A nanobody against YgiN, one mutant at a time

The target is the quinol monooxygenase YgiN from Pseudomonadota.

Target sequence: MNTSATERFVSLVGTYEIDPLDAAAFARIATASVDQIAGKPGCLYYSASQDLKQANVFHLTEGWATQEALDAHLSSPDFLTMLEQAFTLRIVRRDIYVSESAGRTLLG

Starting nanobody, numbered sequentially from its first residue: QVQLVESGGGLVQAGGSLRLSCAASGRTFIFYAFGWFRQAPGKEREFVAAIGPSGKSTYYADSVKGRFTISRDNAKNTVYLQMNSLKPEDTAVYYCAADDQHFNDVDDPSGYDYWGQGTQVTVSS

Modelled complex:
């Protein structure tokens, strides 16, 4: 695909460290969510990854066309239900960052 | 980080009702579980109720089950404790607390990183 500058968007990067006994359960919740969330209005990309050096650490990388789209997702019943399921697990650390991006250009 | 401010405490006759509110700051409200704790003079802080991020998972101390209801309004960043059929033994300072790690021991105050200033509830005979 030819590269072009994208418009401004909202980037979300998350890291979850899960108690090792619950890591498999967290992975299942995250796996089930990916296609559903990626199809939401305004979602530019959504990826959930397991860390290569720490099997109980998971990374979320998300792009949203607008803050309104991200806010709608975060307040949606399906997201809140998924969050409640994850809440039953022992989450050791959770770091979620949101940034405004001026755009992105495909390099490869 | 979240800041918590309680309100709604006061003096009430036994058998009466009060609703406590806990206003929380910030967009991260939905990522927090919340608890209500209380402390009477000369006693240790005790668990009252807790609520998960969606508002569907709720937990209550046996002493308040059936009389108190915890709820949250994610649009208003506010947690509520509706207290009905109040008894003199419910007299205490009530604290709102937040947990961003979603630890499994919801009744353990050490699992909560953020605390409000407390609001006094006094139930007279």

Every structure and every binding effect described here is inferred by computation; none has been observed in an experiment.

The first mutant carries H102L, in CDR3 of the binder. In the starting design, which is the first running best, H102 rests against I91, in a loop of the target. The H102L variant's predicted affinity for the target is maintained, so the running best does not change. L102 makes only slight contact with I91. Since thinning this contact costs nothing in the prediction, the histidine probably contributes little through its side chain.

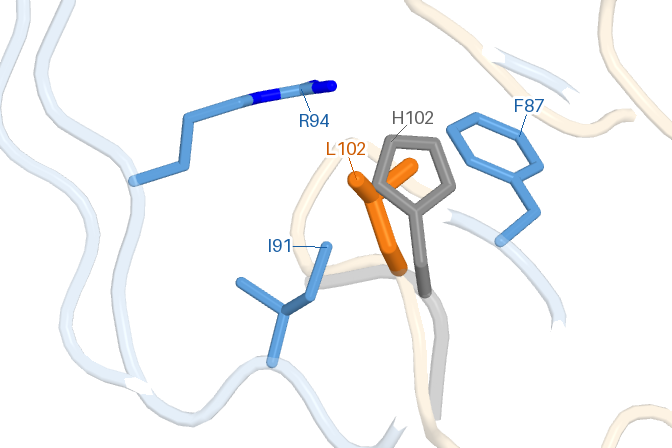
Close-up of H102L, with the old side chain in gray, the new one in orange and the target residues F87, I91 and R94 in blue. Only one of the repeated predictions is pictured each time, with dashes for its possible hydrogen bonds; the text counts only contacts that most of the models share.

The second mutant makes three substitutions in the starting design: R27D in CDR1, and G52A and S57R in CDR2. R27 hydrogen-bonds to the target's Q67. G52 lies lightly against E84 and F87. S57 sits against E84 and hydrogen-bonds to it through both its backbone and its side chain. Introducing R27D, G52A and S57R into the binder is predicted to lower its affinity for the target, and the running best stands. The model gives no reliable placement for any of the three new residues. Arginine's positive charge might have been expected to suit E84, so charge alone does not account for the result, and the three substitutions cannot be told apart here.

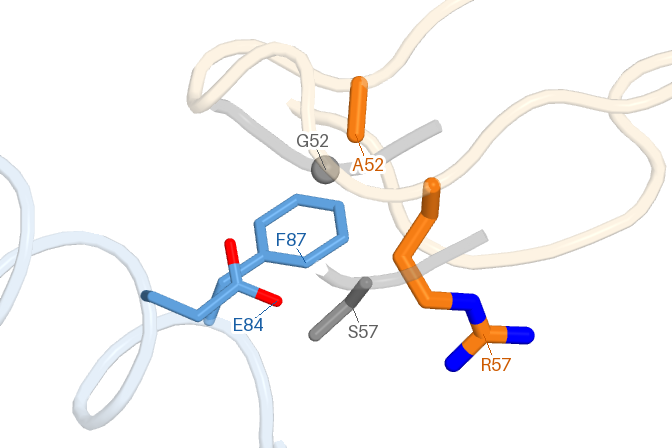
Close-up of S57R and G52A, with target residues E84 and F87.

The third mutant returns to position 102 with H102I, again replacing the histidine that rests against I91. Scored the H102I variant; predicted verdict, inconsequential. The running best is still the starting design. I102 now lies against both F87 and I91, a greasy side chain beside two greasy neighbors. The wider contact brings no predicted gain, which again suggests that the side chain here has little influence.

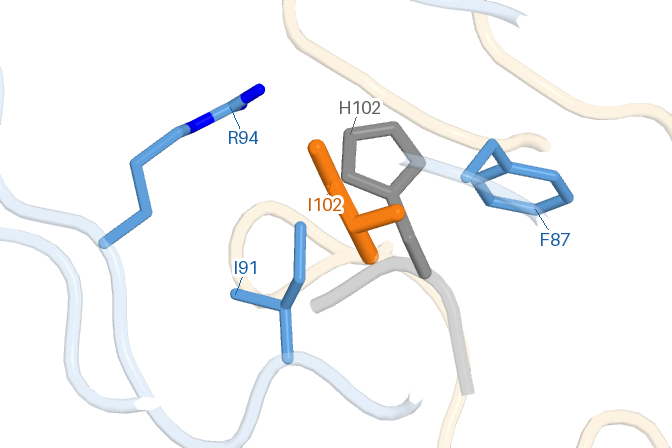
Close-up of H102I, with target residues F87, I91 and R94.

The fourth mutant is H102Y, which puts a larger aromatic ring where H102 meets I91. The H102Y change is predicted to be neutral for binding, and the running best is kept. Y102 rests against I91 just as the histidine does. With the same neighbor and a similar flat ring, there is little in the contacts to separate the two.

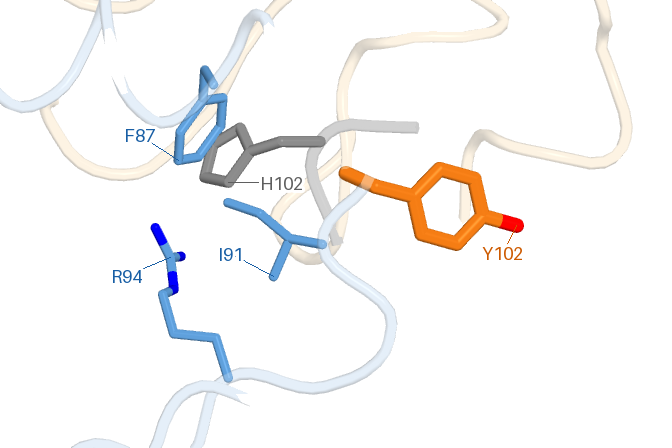
Close-up of H102Y, with target residues F87, I91 and R94.

The fifth mutant moves one residue back along CDR3, with Q101E. In the running best, Q101 lies lightly along the target segment I91, V92, R93 and R94. The Q101E variant's predicted affinity for the target is maintained, and the starting design remains the running best. E101 makes light contact with F87, L89, I91 and V92. Elsewhere, the backbone of F103 pairs with the backbone of F87, and the side chain of N104 hydrogen-bonds to the backbone of T88, while R27 loses its bond to Q67. These gains and the loss may roughly cancel.

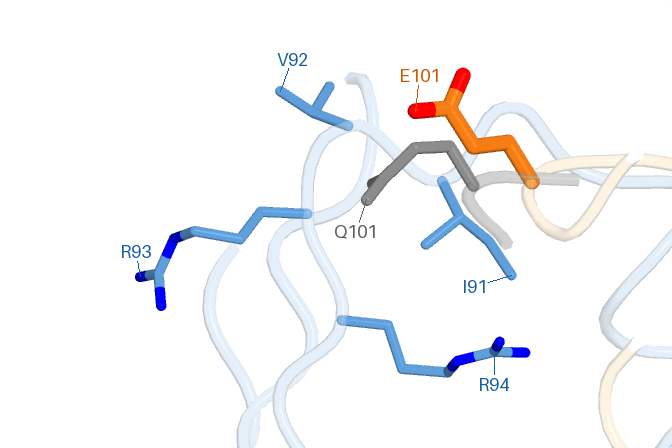
Close-up of Q101E, with target residues I91, V92, R93 and R94.

The sixth mutant is N104Y, near the far end of the CDR3 contact. N104 rests against the target's R90. Introducing N104Y into the binder is predicted to keep its affinity for the target, so nothing is carried forward. Y104 also rests against R90. An aromatic ring can sit well beside an arginine, but here it appears to offer no more than the small amide it replaces.

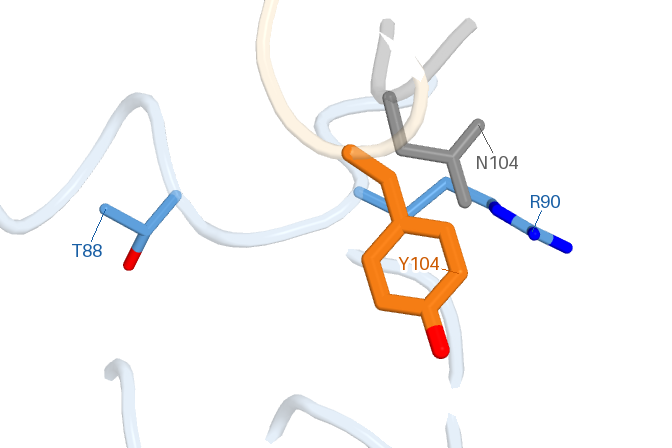
Close-up of N104Y, with target residues T88 and R90.

The seventh mutant is Q101R, at the residue that lies lightly along I91 to R94. Scored the Q101R variant; predicted verdict, beneficial. It becomes the new running best. R101 rests against I91, and its backbone now pairs with the backbone of I91. The backbone of F103 also pairs with that of F87. A positive charge near R93 and R94 is not an obvious advantage, so the gain more likely comes with the pairing at I91, which the neutral Q101E mutant does not show.

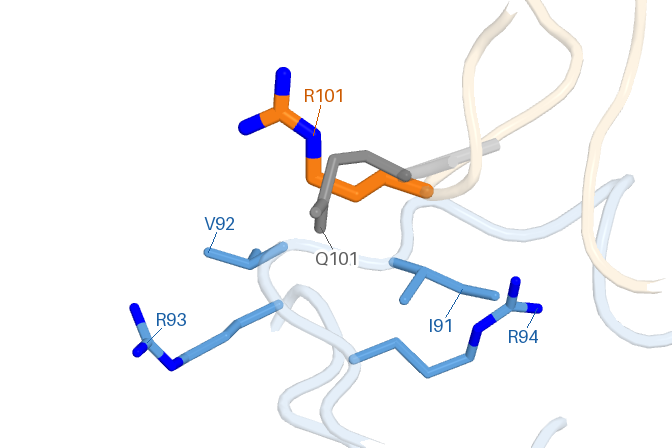
Close-up of Q101R, with target residues I91, V92, R93 and R94.

The eighth mutant adds I30H in CDR1, and P53Y and S54G in CDR2, to the Q101R design. I30 sits against L74. P53 lies against L83, E84 and F87. S54 touches L80 and E84, and hydrogen-bonds to E84 through both backbone and side chain. The combined I30H, P53Y and S54G change is predicted to hurt binding badly, and the running best is unchanged. None of the three new residues settles into a trustworthy position. Glycine has no side chain with which to bond E84, which may be part of the loss, but the share of each substitution is unknown.

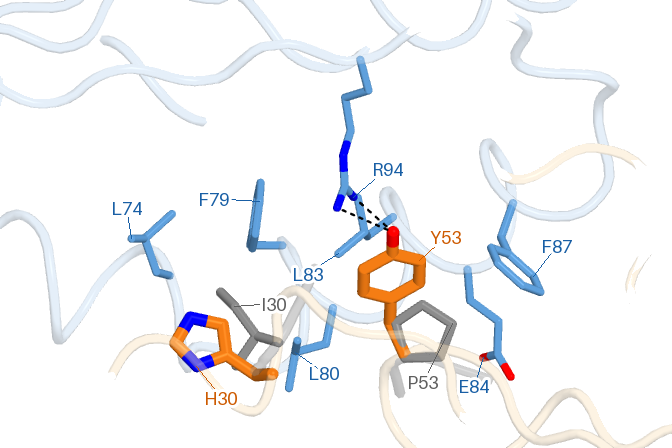
Close-up of P53Y and I30H, with target residues L74, F79, L80, L83, E84, F87 and R94.

The ninth mutant is D100S, in CDR3. D100 hydrogen-bonds to R94 through its backbone, not through its acidic side chain. The D100S variant's predicted affinity for the target is maintained, and the Q101R design stays the running best. S100 makes the same backbone bond, while R101 no longer rests against I91. A bond made by the backbone can survive a change of side chain, which probably explains why losing the negative charge matters so little.

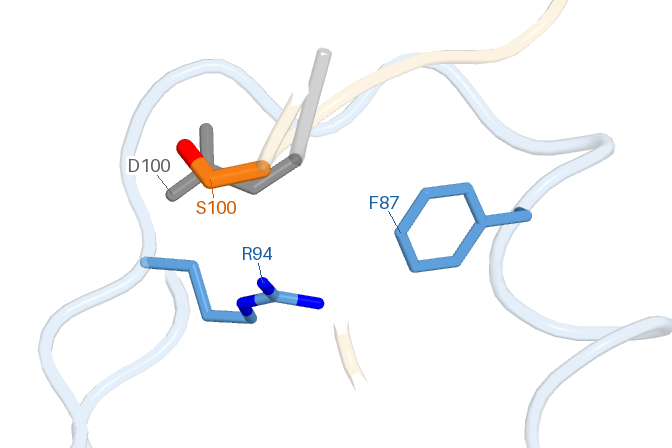
Close-up of D100S, with target residues F87 and R94.

The tenth mutant combines R27A, K56T and D100N. In this running best, R27 only grazes V98, K56 in CDR2 only grazes T81, and D100 again bonds to R94 through its backbone. Introducing R27A, K56T and D100N into the binder is predicted to keep its affinity for the target, so none of the three is carried forward. A27 has no lasting contact with the target, T56 lightly touches E84, and N100 keeps the backbone bond. The two long charged side chains touch little to begin with, so trimming them probably gives up little.

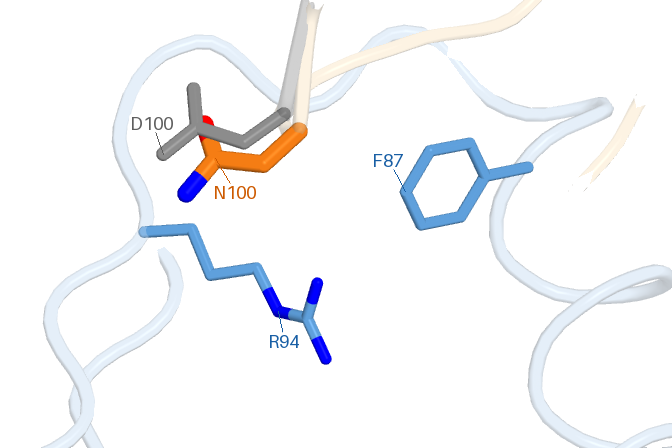
Close-up of D100N, with target residues F87 and R94.

The eleventh mutant is H102G, made in the Q101R design, where H102 lies lightly against F87, L89 and I91. Scored the H102G variant; predicted verdict, beneficial. The running best now carries Q101R and H102G. G102 keeps slight contact with F87 and L89. N104 comes to rest against R90, but the backbone bond from D100 to R94 disappears. The contacts do not clearly explain the gain; glycine's small size may let the loop settle more easily.

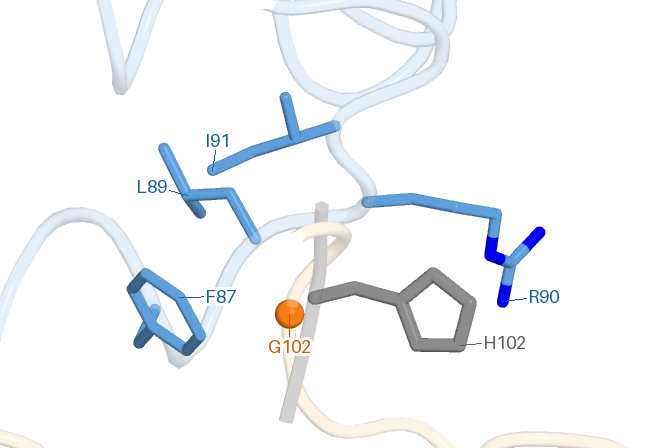
Close-up of H102G, with target residues F87, L89, R90 and I91.

The twelfth mutant makes F31S in CDR1 together with D100E and G102D in CDR3. F31 fills a largely greasy site formed by F79, L83, R94 and I96, and its backbone bonds to R94. D100 has light contact with F87, I91 and R94, and G102 with F87 and L89. The F31S, D100E and G102D change is predicted to hurt binding severely, and the running best stays. The model cannot place any of the new residues with confidence. Serine is small and polar, a poor substitute for a phenylalanine among greasy neighbors, though the other two substitutions may share the blame.

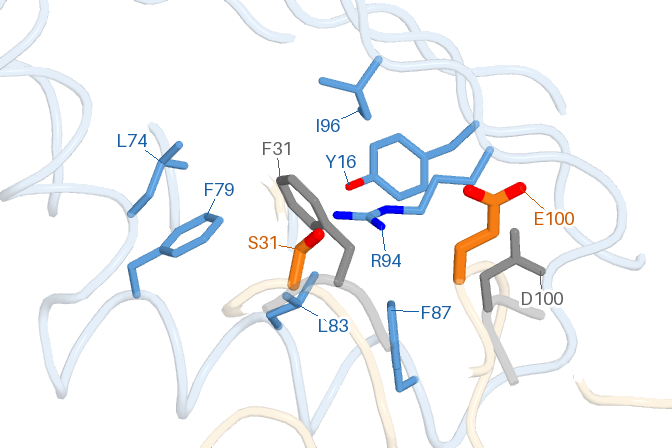
Close-up of F31S and D100E, with target residues Y16, L74, F79, L83, F87, R94 and I96.

The thirteenth mutant brings F31M, P53N and N104A. F31 occupies the same site against F79, L83, R94 and I96, P53 lies against L83 and F87, and N104 rests against R90. The predicted affinity of the F31M, P53N and N104A variant for the target is greatly decreased, and the running best is retained. Again no new residue has a dependable placement. Methionine is greasy but not aromatic, and asparagine is more polar than proline, so either could weaken the contact; the mutant does not show which does.

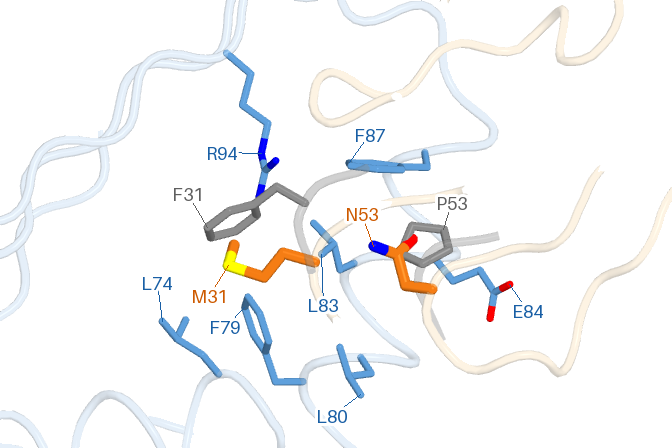
Close-up of F31M and P53N, with target residues L74, F79, L80, L83, E84, F87 and R94.

The fourteenth mutant combines S57T, D100S and N104Q. S57 bonds to E84 through backbone and side chain, D100 lightly touches F87, I91 and R94, and N104 rests against R90. Introducing S57T, D100S and N104Q into the binder is predicted to raise its affinity for the target by a large margin, and all three join the running best. T57 keeps both bonds to E84 and also rests against it. S100 touches what D100 touched. Q104 stays on R90, and its side chain bonds to the backbone of T88. Elsewhere, R27 bonds to Q67, F103 gains contact with E84, and F31 shifts onto L74 and away from L83 and the side chain of R94. Threonine's extra bulk and glutamine's extra length plausibly help, but the credit belongs to the set.

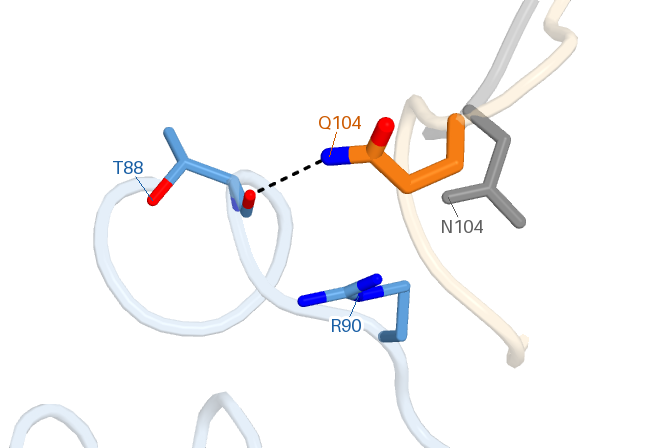
Close-up of N104Q, with target residues T88 and R90.

The fifteenth mutant is F103Y, in CDR3. F103 lies against E84, F87 and T88, and its backbone pairs with that of F87. Scored the F103Y variant; predicted verdict, strongly detrimental. The running best is unchanged. Y103 keeps the backbone pairing but loses the side-chain contacts. F31 regains contact with R94, while Q104 loses its bond to the backbone of T88. Tyrosine differs from phenylalanine only by a polar hydroxyl, so this spot probably has no good place for that group.

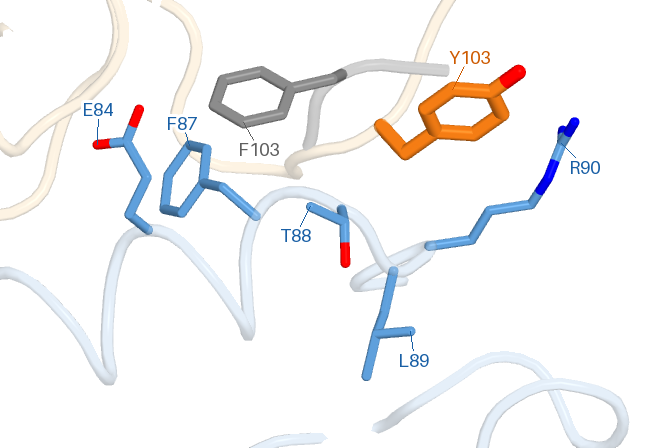
Close-up of F103Y, with target residues E84, F87, T88, L89 and R90.

The sixteenth mutant is F31V, a single substitution in CDR1. F31 now lies against L74, F79 and I96, with its backbone bonded to R94. The F31V change is predicted to hurt binding severely, and the running best stands. V31 keeps the backbone bond but loses the side-chain contacts. The bond from R27 to Q67 and the backbone pairing of R101 with I91 also go. Valine is greasy too, so the likely shortfall is its smaller size and lack of a ring.

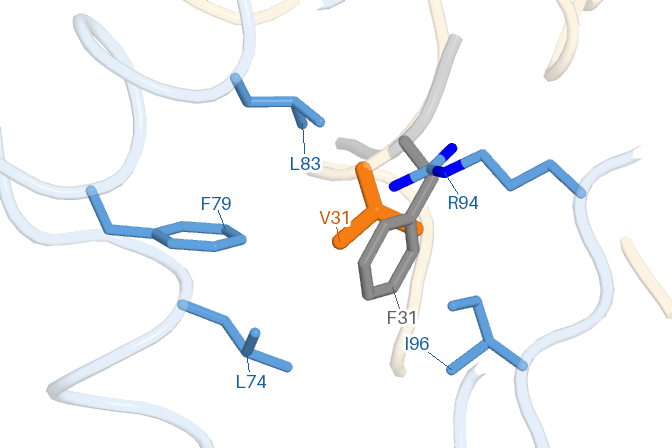
Close-up of F31V, with target residues L74, F79, L83, R94 and I96.

The overall best is therefore the fourteenth mutant, which differs from the starting design by S57T, D100S, Q101R, H102G and N104Q, and is predicted to bind far better than that design.

Final sequence: QVQLVESGGGLVQAGGSLRLSCAASGRTFIFYAFGWFRQAPGKEREFVAAIGPSGKTTYYADSVKGRFTISRDNAKNTVYLQMNSLKPEDTAVYYCAADSRGFQDVDDPSGYDYWGQGTQVTVSS

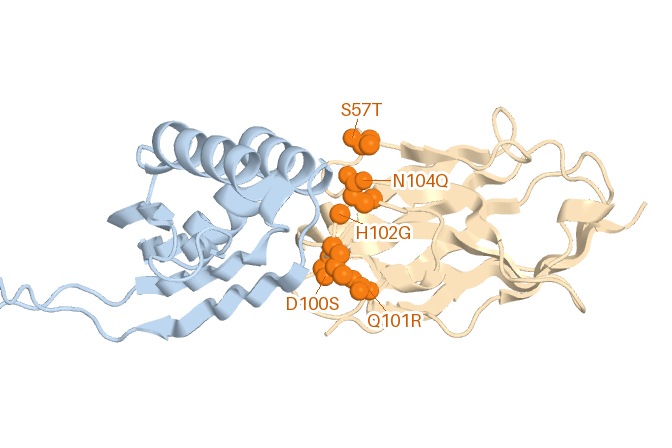
The whole final complex, with the target in pale blue, the binder in pale orange and the side chains that differ from the start as orange spheres.

What does this target want from a binder? The predictions favor a large aromatic side chain at position 31, set among L74, F79 and I96. Valine alone fails there, and serine and methionine fail in company. They also favor phenylalanine at 103, against E84, F87 and T88, where a tyrosine hydroxyl is best avoided.

At E84, the predictions favor small hydroxyl side chains: serine at 54 and threonine at 57. Glycine at 54 and arginine at 57 appear only in losing sets, so the case against them is suggestive, not settled. The same caution covers I30 and P53, whose greasy contacts are best left alone until each is tested singly.

Along the strand and loop from F87 to R94, backbone pairing seems to matter more than side-chain charge. Arginine at 101 is favored over glutamine or glutamate, and glycine at 102 over histidine, while leucine, isoleucine and tyrosine at 102 do no better than histidine. Position 100 tolerates serine. Glutamine at 104 is promising for reaching both R90 and T88, though its benefit is never isolated; tyrosine there is merely neutral. R27 can bond to Q67, yet alanine at 27 is tolerated within a neutral set, so it looks like a helper, not an anchor.